# Nanobody variants against a Streptomyces zinc-ribbon domain-containing protein

The nanobody covered a helix near the C-terminus of its target, a zinc-ribbon domain-containing protein from Streptomyces, together with nearby loops and the N-terminus. None of these binders was made or assayed, and all structures and outcomes were computed.

Target sequence: MGYELRAQYAEGASPSSAGPLLEIWHMTEEGETQALCGRRLDPAAWTQPSTAWGTPAADPFCRECGVRYLRMGVG

Starting nanobody: QVQLQESGGGLVQPGGSLRLSCAASGFTFSKYVMHWVRQAPGEGREWVSGIMPNGSFKDYADSVKGRFTIARDNVKNTLYLLMDSLKSDDTAVYYCAKRDGELGTYQPIHSHSWGQGTQVTVSS

Computed backbone of the complex, before any changes:
């Protein structure tokens, strides 16, 4: 099972909208549209490899997703 | 194979500080989430802190937040835990743990590699 980043857009925006569109990046399992934090994301939203996490390419990023990912498998 | 060697533990008074180190070998250190975990006498293991492979994100258990700092040096393949304002409740063996599974690959459930631990004792 792999992970990827998926964009959340400003309310009412989409990947094809003009203007400032991106609000924040989330982490999901690959192919899933529900983020680790529980938020449902647009299936058509942009995605990036999980290795972009913490770099300018994925800024800003969802803090809750980060917490969930770091604590995964620890118990 | 995977080897993790903790060091830097010792006896310290309440309010004191220690820096723990974990030397890593046998794997590509920079590709893995790393953790600190501790175990007090007669208790189960308690997660203390974790850090992303590139060091960009880190988190802490509520019991140590604000007092402990996790860091990694991916050039020297070393994980650190800087402990300040130590309390008697921090007395434990501290383990360095490698999370199984690289970032962006399948995440195995509960497969971790552990060091042998370093004792931290906080007493007056």
């Amino acid at each position: 099972m792999g992970y990827e980043l998926r964009a959340q857009y400003a309310e009412g925006a989409s990947p094809s909208s003009a203007g400032p569109l991106l609000e924040i990046w989330h982490m999901t399992e690959e192919g899933e549209t529900q983020a680790l934090c529980g938020r449902r994301l647009d299936p058509a939203a942009w995605t990036q490899p999980s290795t972009a996490w913490g770099t300018p390419a994925a800024d800003p990023f969802c803090r809750e997703c980060g917490v969930r990912y770091l604590r995964m498998g620890v118990g | 194979q995977v080897q993790l060697q903790e060091s830097g533990g010792g006896l310290v008074q309440p309010g004191g500080s220690l820096r723990l180190s974990c030397a890593a070998s046998g794997f590509t250190f920079s590709k893995y989430v790393m953790h600190w975990v501790r175990q007090a006498p007669g208790e189960g293991r308690e997660w203390v802190s974790g850090i992303m492979p590139n060091g960009s994100f880190k988190d802490y258990a509520d019991s140590v937040k604000g007092r402990f700092t996790i860091a990694r040096d991916n050039v020297k393949n070393t994980l650190y835990l800087l402990m300040d304002s130590l309390k008697s409740d921090d007395t434990a063996v501290y383990y360095c743990a490698k999370r199984d599974g690289e970032l962006g690959t399948y995440q195995p459930i509960h497969s971790h590699s552990w060091g042998q631990g370093t004792q931290v004792t906080v007493s007056s």

Residues were numbered sequentially along each chain, not by an antibody scheme. At the start, the binder's CDR2 lay against target Trp53, Phe61 and the helix from Gly66 to Arg71. Framework residues also met target Arg71, while CDR3 reached target Met1, Ser50, Tyr69, Met72 and Gly73. Each trial modified the working design, the best variant up to that point, and was judged against it.

## Leu103 to Phe and Gln107 to Ser

The first trial put phenylalanine in place of Leu103 and serine in place of Gln107, both in CDR3. Leu103 had rested on target Ser50 and Tyr69, while Gln107 had no lasting contact. The pair was predicted to be helpful and was carried forward. Phe103 kept leucine's partners and added target Met27 and Trp53, whereas Ser107 remained unengaged. The larger ring probably filled this partly aromatic patch better, although the swaps were not separated.

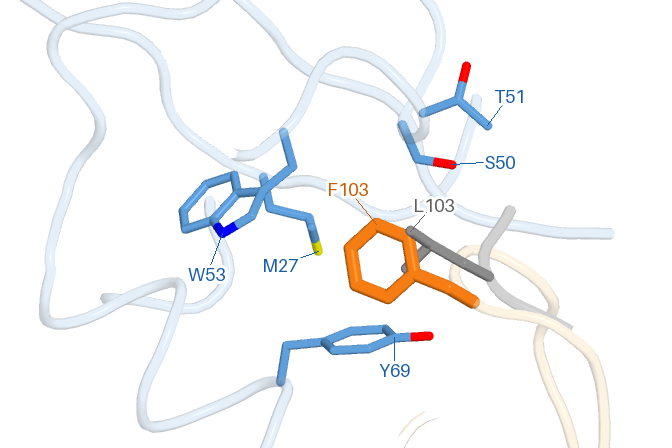
Phenylalanine (new, orange) in place of Leu103 (old, gray), with target Met27, Ser50, Trp53 and Tyr69 in blue. Dashes in these pictures mark polar contacts in a single prediction; some don't hold up in repeat predictions, and the text doesn't count them.

## Phe57 to Tyr and Glu102 to Trp

Tyrosine in place of Phe57 in CDR2 came with tryptophan in place of Glu102 in CDR3. Phe57 had covered target Phe61, Arg63, Gly66, Val67 and Leu70, and Glu102 had grazed target Tyr69. The combination was predicted to be severely harmful. The complex could not be modelled reliably, so no contacts explained the loss, and either swap could have caused it.

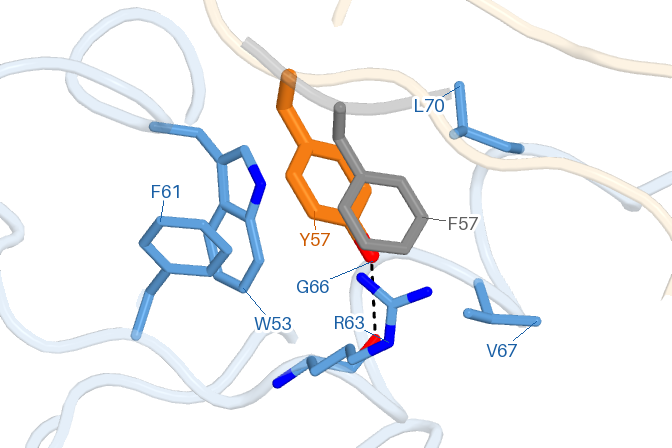
Tyrosine in place of Phe57, with target Phe61, Arg63, Val67 and Leu70.

## Gly50 to Asp

Aspartate in place of Gly50 added a side chain where CDR2 had only brushed target Leu70. This was predicted to be harmful, even though Asp50 contacted that leucine and formed a salt bridge with target Arg71. Burying a charge beside a hydrophobic residue may have cost more than the bridge returned.

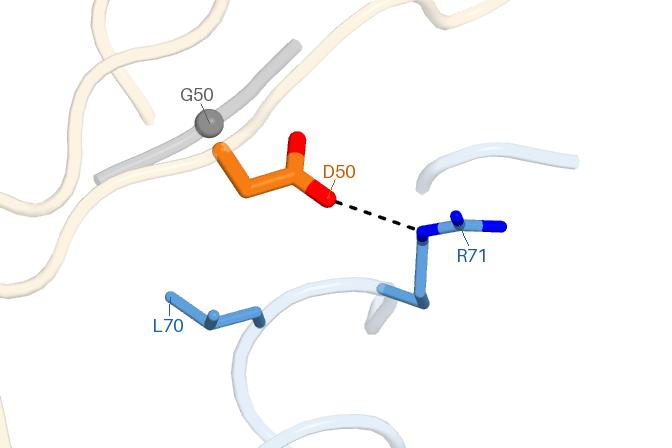
Aspartate in place of Gly50, with target Leu70 and Arg71.

## Thr105 to Val

Thr105 in CDR3 had skimmed target Met1, Gly2, Tyr3 and Tyr69. Valine in its place was predicted to be harmless, but offered no gain and was not kept. The similarly shaped valine made the same faint contacts, suggesting that the threonine hydroxyl contributed little.

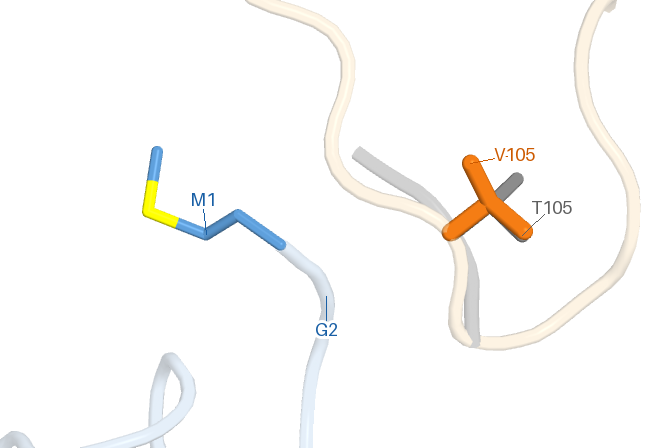
Valine in place of Thr105, with target Met1 and Gly2.

## Gly50 to Val and Tyr106 to Thr

This trial combined valine in place of Gly50, at the edge of target Leu70, with threonine in place of Tyr106 in CDR3. The tyrosine had lain against target Met1 and Tyr3, sharing a backbone hydrogen bond with Met1. Together the swaps were predicted to be harmful. Val50 met target Leu70, but Thr106 scarcely reached target Met1, and binder Met52 left target Gly66 and Tyr69. Crowding at the helix, loss of the ring or both could have been responsible.

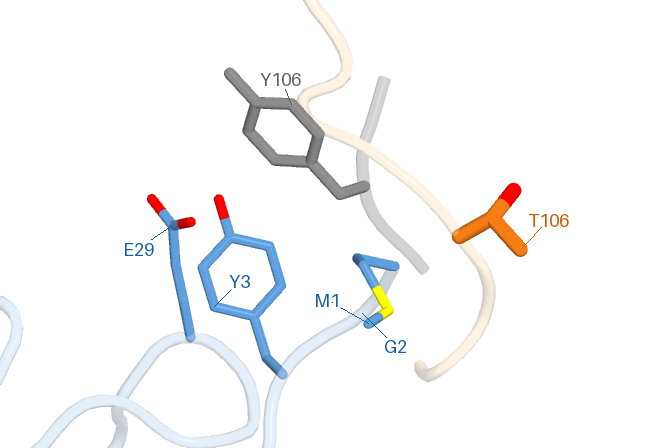
Threonine in place of Tyr106, with target Met1, Gly2, Tyr3 and Glu29.

## Phe57 to Trp

Tryptophan in place of Phe57 enlarged the ring lying across target Phe61 and the helix. The predicted effect was harmful. Trp57 retained target Phe61, Arg63 and Gly66 but lost Val67 and Leu70, perhaps because the indole was too bulky to settle against the helix.

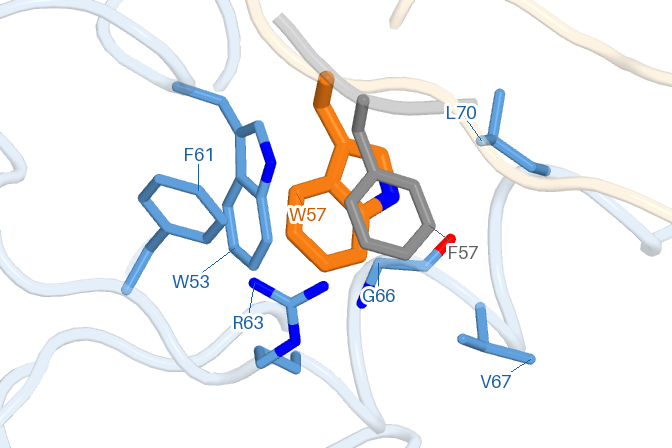
Tryptophan in place of Phe57, with target Phe61, Arg63, Val67 and Leu70.

## His110 to Gly

Glycine in place of His110 removed a CDR3 side chain that had leaned on target Gly73. Predicted to be harmless but no better, the swap was not adopted. Gly110 had no persistent partner, which implied that the histidine contact had been worth little.

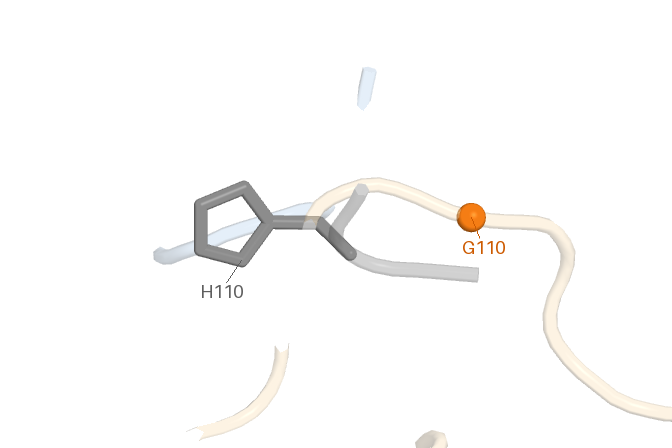
Glycine in place of His110, with the old binder laid onto the new pose and no target residue near enough to draw.

## His110 to Val

The next trial put valine in place of His110, again altering the contact with target Gly73. It was predicted to be helpful, and Val110 entered the working design. Valine touched both Met72 and Gly73 of the target, while binder Tyr106 gained target Gly2. A compact hydrophobic group seemed to suit this loop better than a polar ring.

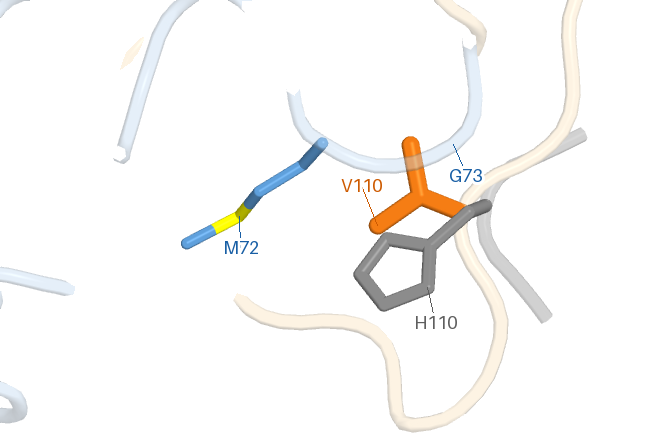
Valine in place of His110, with target Met72 and Gly73.

## Tyr106 to Trp

Binder Tyr106 now contacted target Met1, Gly2, Tyr3 and Glu29. Tryptophan in its place was predicted to be harmless, without benefit, so tyrosine stayed. Trp106 kept those partners and hydrogen-bonded to target Glu29 and the Met1 backbone. Either ring apparently covered the patch adequately, and the hydrogen bonds brought no evident advantage.

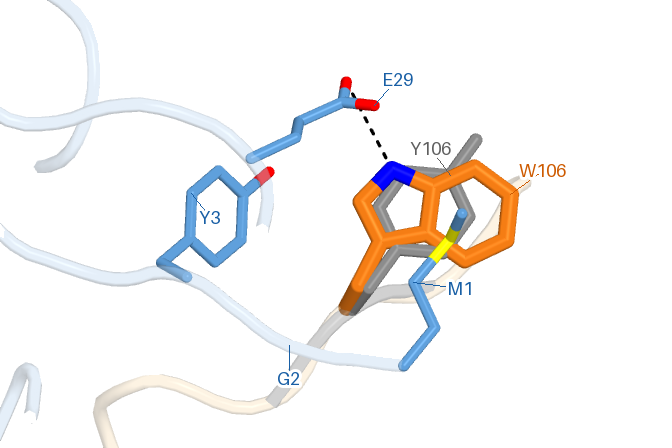
Tryptophan in place of Tyr106, with target Met1, Gly2, Tyr3 and Glu29.

## Val110 to Phe

Phenylalanine in place of Val110, which had sat against target Met72 and Gly73, was predicted to be harmful. The ring touched the same residues, so the contacts did not account for the difference. The site may have accommodated a small side chain more comfortably.

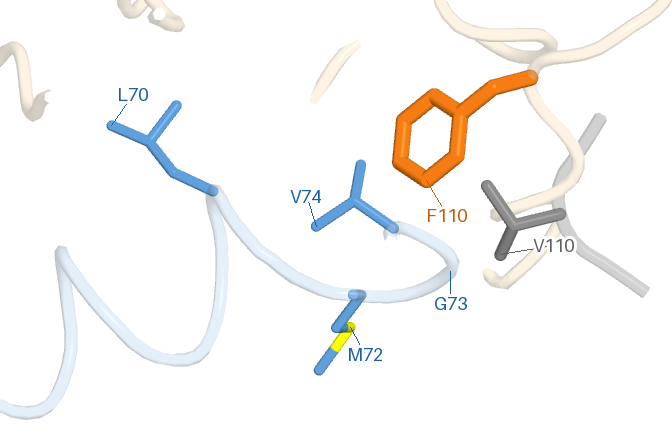
Phenylalanine in place of Val110, with target Met72, Gly73 and Val74 and the old binder laid onto the new pose.

## Met52 to Leu

Met52 in CDR2 had stretched over target Gly66, Tyr69 and Leu70. With leucine in its place, the predicted effect was harmful. Leu52 touched only target Trp53, and binder Phe103 lost target Met27. The shorter, branched chain probably could not follow methionine's path to the helix.

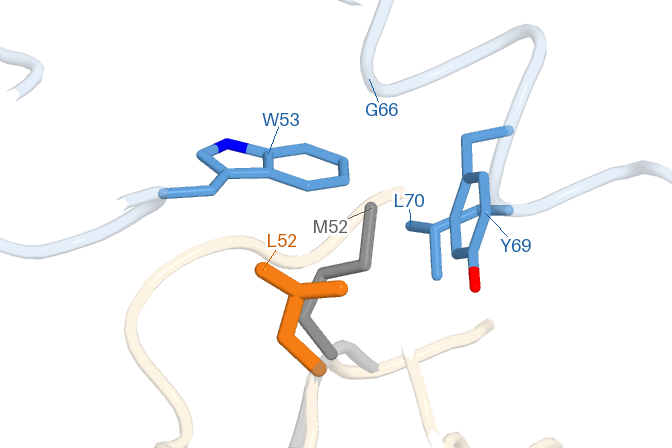
Leucine in place of Met52, with target Trp53, Gly66, Tyr69 and Leu70.

## Lys58 to Trp

Tryptophan in place of Lys58 changed a CDR2 residue in glancing contact with target Arg63 and Leu70. The swap was predicted to be neutral and was left out. Trp58 merely brushed target Leu70, suggesting that this side chain lay largely outside the interface.

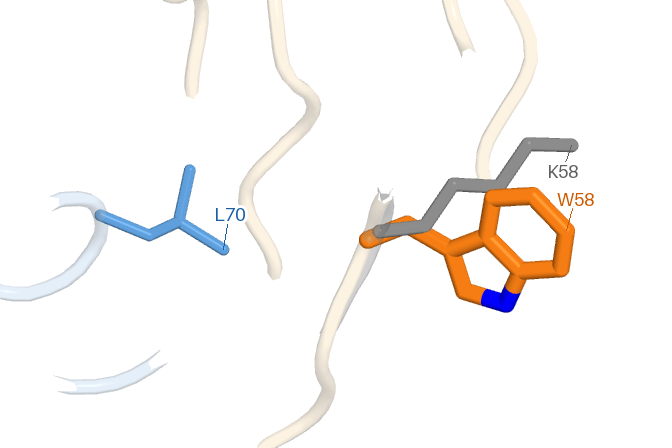
Tryptophan in place of Lys58, with target Leu70.

## Arg99 to Ile and Gly104 to Thr

CDR3 received isoleucine in place of Arg99 and threonine in place of Gly104. Arg99 had pressed against target Tyr69 and Met72 and hydrogen-bonded to the Tyr69 backbone, while the Gly104 backbone had bonded to target Tyr3 and Tyr69. The pair was predicted to be very harmful, and no dependable binding arrangement emerged. Isoleucine lacked arginine's side-chain donors, and threonine may have distorted a closely fitted loop, but their effects could not be told apart.

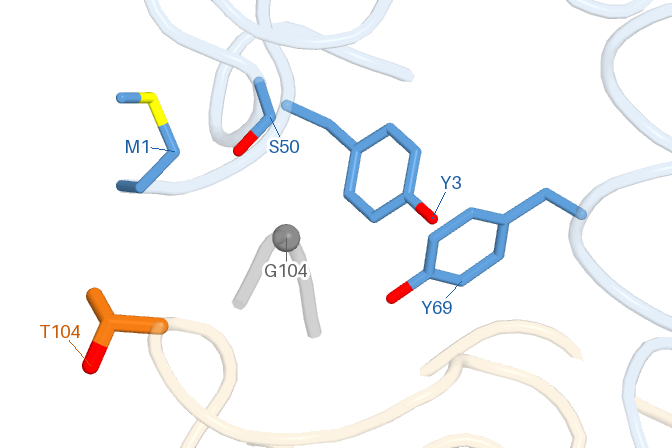
Threonine in place of Gly104, laid onto the earlier design's pose, with target Met1, Tyr3, Ser50 and Tyr69.

## Asp59 to Lys

Lysine in place of Asp59 reversed a CDR2 charge that had formed salt bridges with target Arg63 and Arg71. This single swap was predicted to be severely harmful, leaving the binder's placement uncertain. The likely cause was that attraction to the arginines had become repulsion.

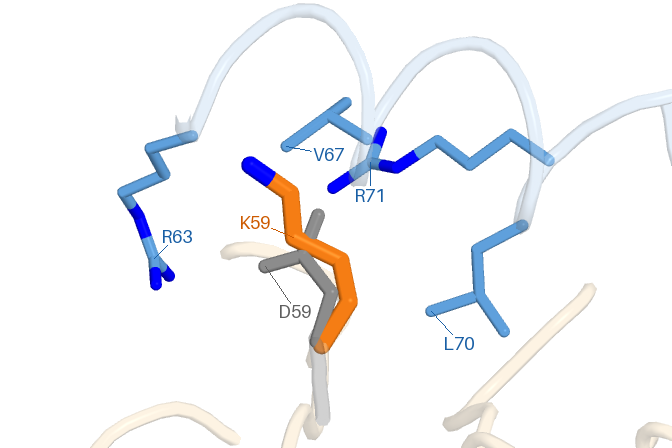
Lysine in place of Asp59, laid onto the earlier design's pose, with target Arg63 and Arg71.

## His35 to Ser and Met52 to Phe

Serine in place of His35 in CDR1 accompanied phenylalanine in place of Met52. The histidine had touched target Leu70 and Val74, and the methionine target Gly66, Tyr69 and Leu70. The combination was predicted to be harmless but no improvement, and was not retained. Phe52 preserved methionine's contacts and added target Trp53, while Ser35 only grazed target Val74. Both swaps may have been tolerated, or a gain may have offset a loss.

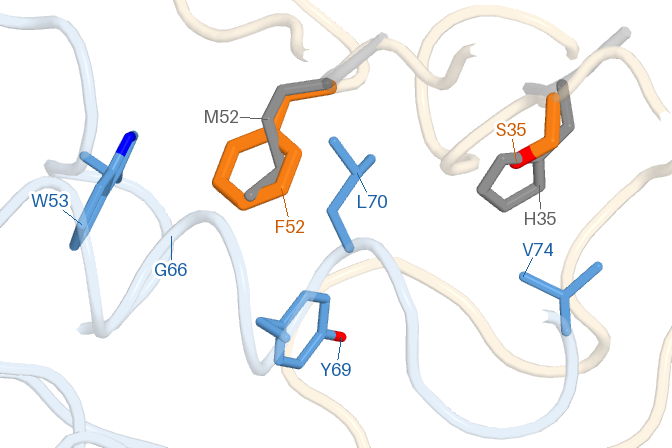
Phenylalanine in place of Met52 and serine in place of His35, with target Trp53, Tyr69, Leu70 and Val74.

## Phe57 to Leu

Leucine in place of Phe57 put a smaller, aliphatic group where the ring had met target Phe61, Arg63, Gly66, Val67 and Leu70. The swap was predicted to be helpful and joined the working design. Leu57 kept all those partners except Leu70. Binder Val33 now reached target Tyr69 and Leu70, and binder Ser56 hydrogen-bonded to target Trp53. Less bulk plausibly let these residues settle closer, consistent with the poorer result for tryptophan.

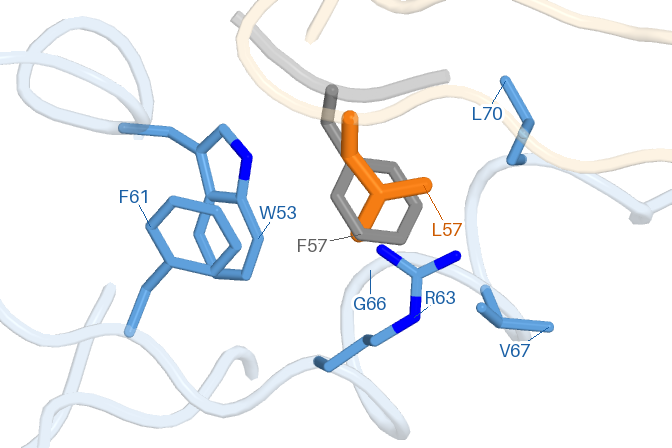
Leucine in place of Phe57, with target Trp53, Phe61, Arg63, Val67 and Leu70.

## Phe103 to Asp

Binder Phe103 had nestled among target Met27, Ser50, Trp53 and Tyr69. Aspartate in its place was predicted to be highly harmful. Asp103 left that patch and made only faint contact with the target's N-terminus, and binder Ser56 lost its bond to target Trp53. A small, charged group was probably a poor match for so nonpolar a surface.

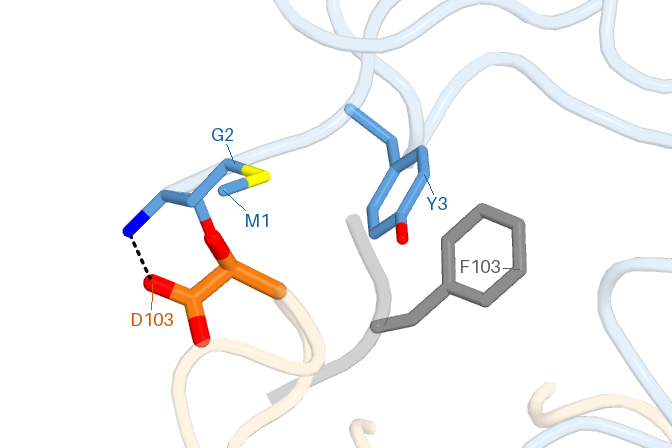
Aspartate in place of Phe103, with target Met1, Gly2 and Tyr3 and the old binder laid onto the new pose.

## Met52 to Ile

Isoleucine in place of Met52, which by then contacted target Trp53, Gly66 and Tyr69, was predicted to be harmful. Ile52 only skimmed target Trp53 and Leu70, and binder Val33 lost target Tyr69. As with leucine, a branched aliphatic chain appeared to lack the necessary reach.

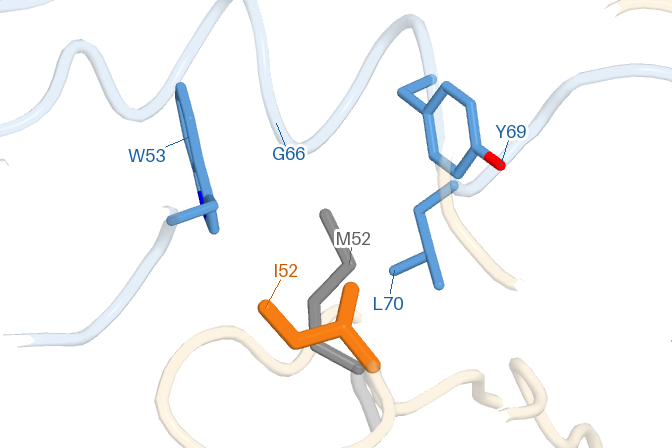
Isoleucine in place of Met52, with target Trp53, Gly66, Tyr69 and Leu70.

## Leu57 to Phe and Arg99 to Leu

Phenylalanine in place of Leu57 was paired with leucine in place of Arg99. Leu57 had covered target Phe61 and the helix, and Arg99 had held target Tyr69 and Met72. The predicted effect was strongly harmful. Phe57 regained target Leu70, but Leu99 made no stable contact, forfeiting the hydrogen bond to the target's Tyr69 backbone. Phenylalanine had already ranked below leucine at position 57, so both swaps probably contributed.

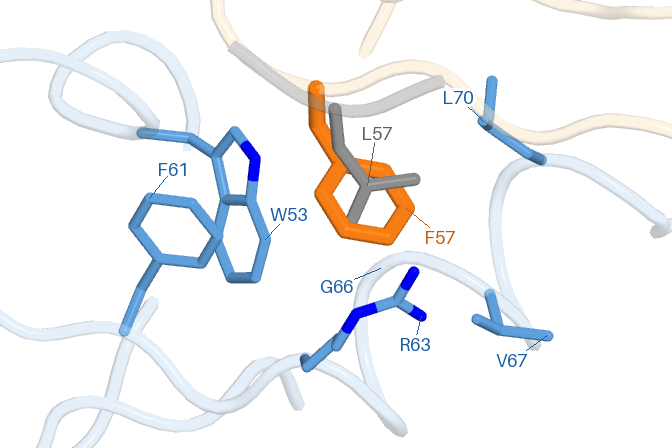
Phenylalanine in place of Leu57, with target Phe61, Arg63, Val67 and Leu70.

## The design with Leu57, Phe103, Ser107 and Val110

The best design overall carried leucine in place of Phe57, phenylalanine in place of Leu103, serine in place of Gln107 and valine in place of His110. It was predicted to be far better than the start, and its interface was modelled with confidence.

Final nanobody: QVQLQESGGGLVQPGGSLRLSCAASGFTFSKYVMHWVRQAPGEGREWVSGIMPNGSLKDYADSVKGRFTIARDNVKNTLYLLMDSLKSDDTAVYYCAKRDGEFGTYSPIVSHSWGQGTQVTVSS

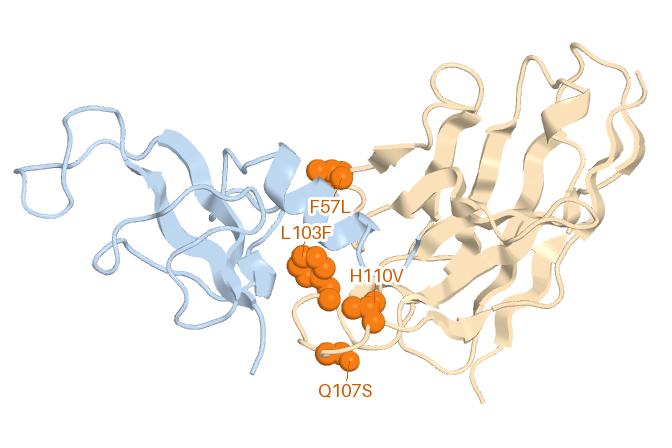
The final complex, with the target pale blue, the binder pale orange and side chains differing from the start as orange spheres.

## What the predictions favored

Along the target helix, the predictions favored hydrophobic side chains of particular shapes. Binder position 57 did best with leucine rather than an aromatic ring. Position 52 appeared to need the reach of methionine, with phenylalanine tolerated alongside Ser35, and position 50 was best left as glycine. The apparent polar anchors were binder Asp59, facing the target's arginines, and binder Arg99 and Gly104, both bonded to target Tyr69, although these last two were changed only in paired swaps.

In CDR3, the favored residues were phenylalanine at 103 against target Trp53 and Tyr69, tyrosine or tryptophan at 106 over the target's N-terminus, and a compact valine at 110 beside target Met72. Binder positions 58 and 105 were indifferent to the swaps tried. The predictions argued against a positive charge at binder position 59, aspartate at 50 or 103, branched aliphatic chains at 52, tryptophan at 57 and phenylalanine at 110.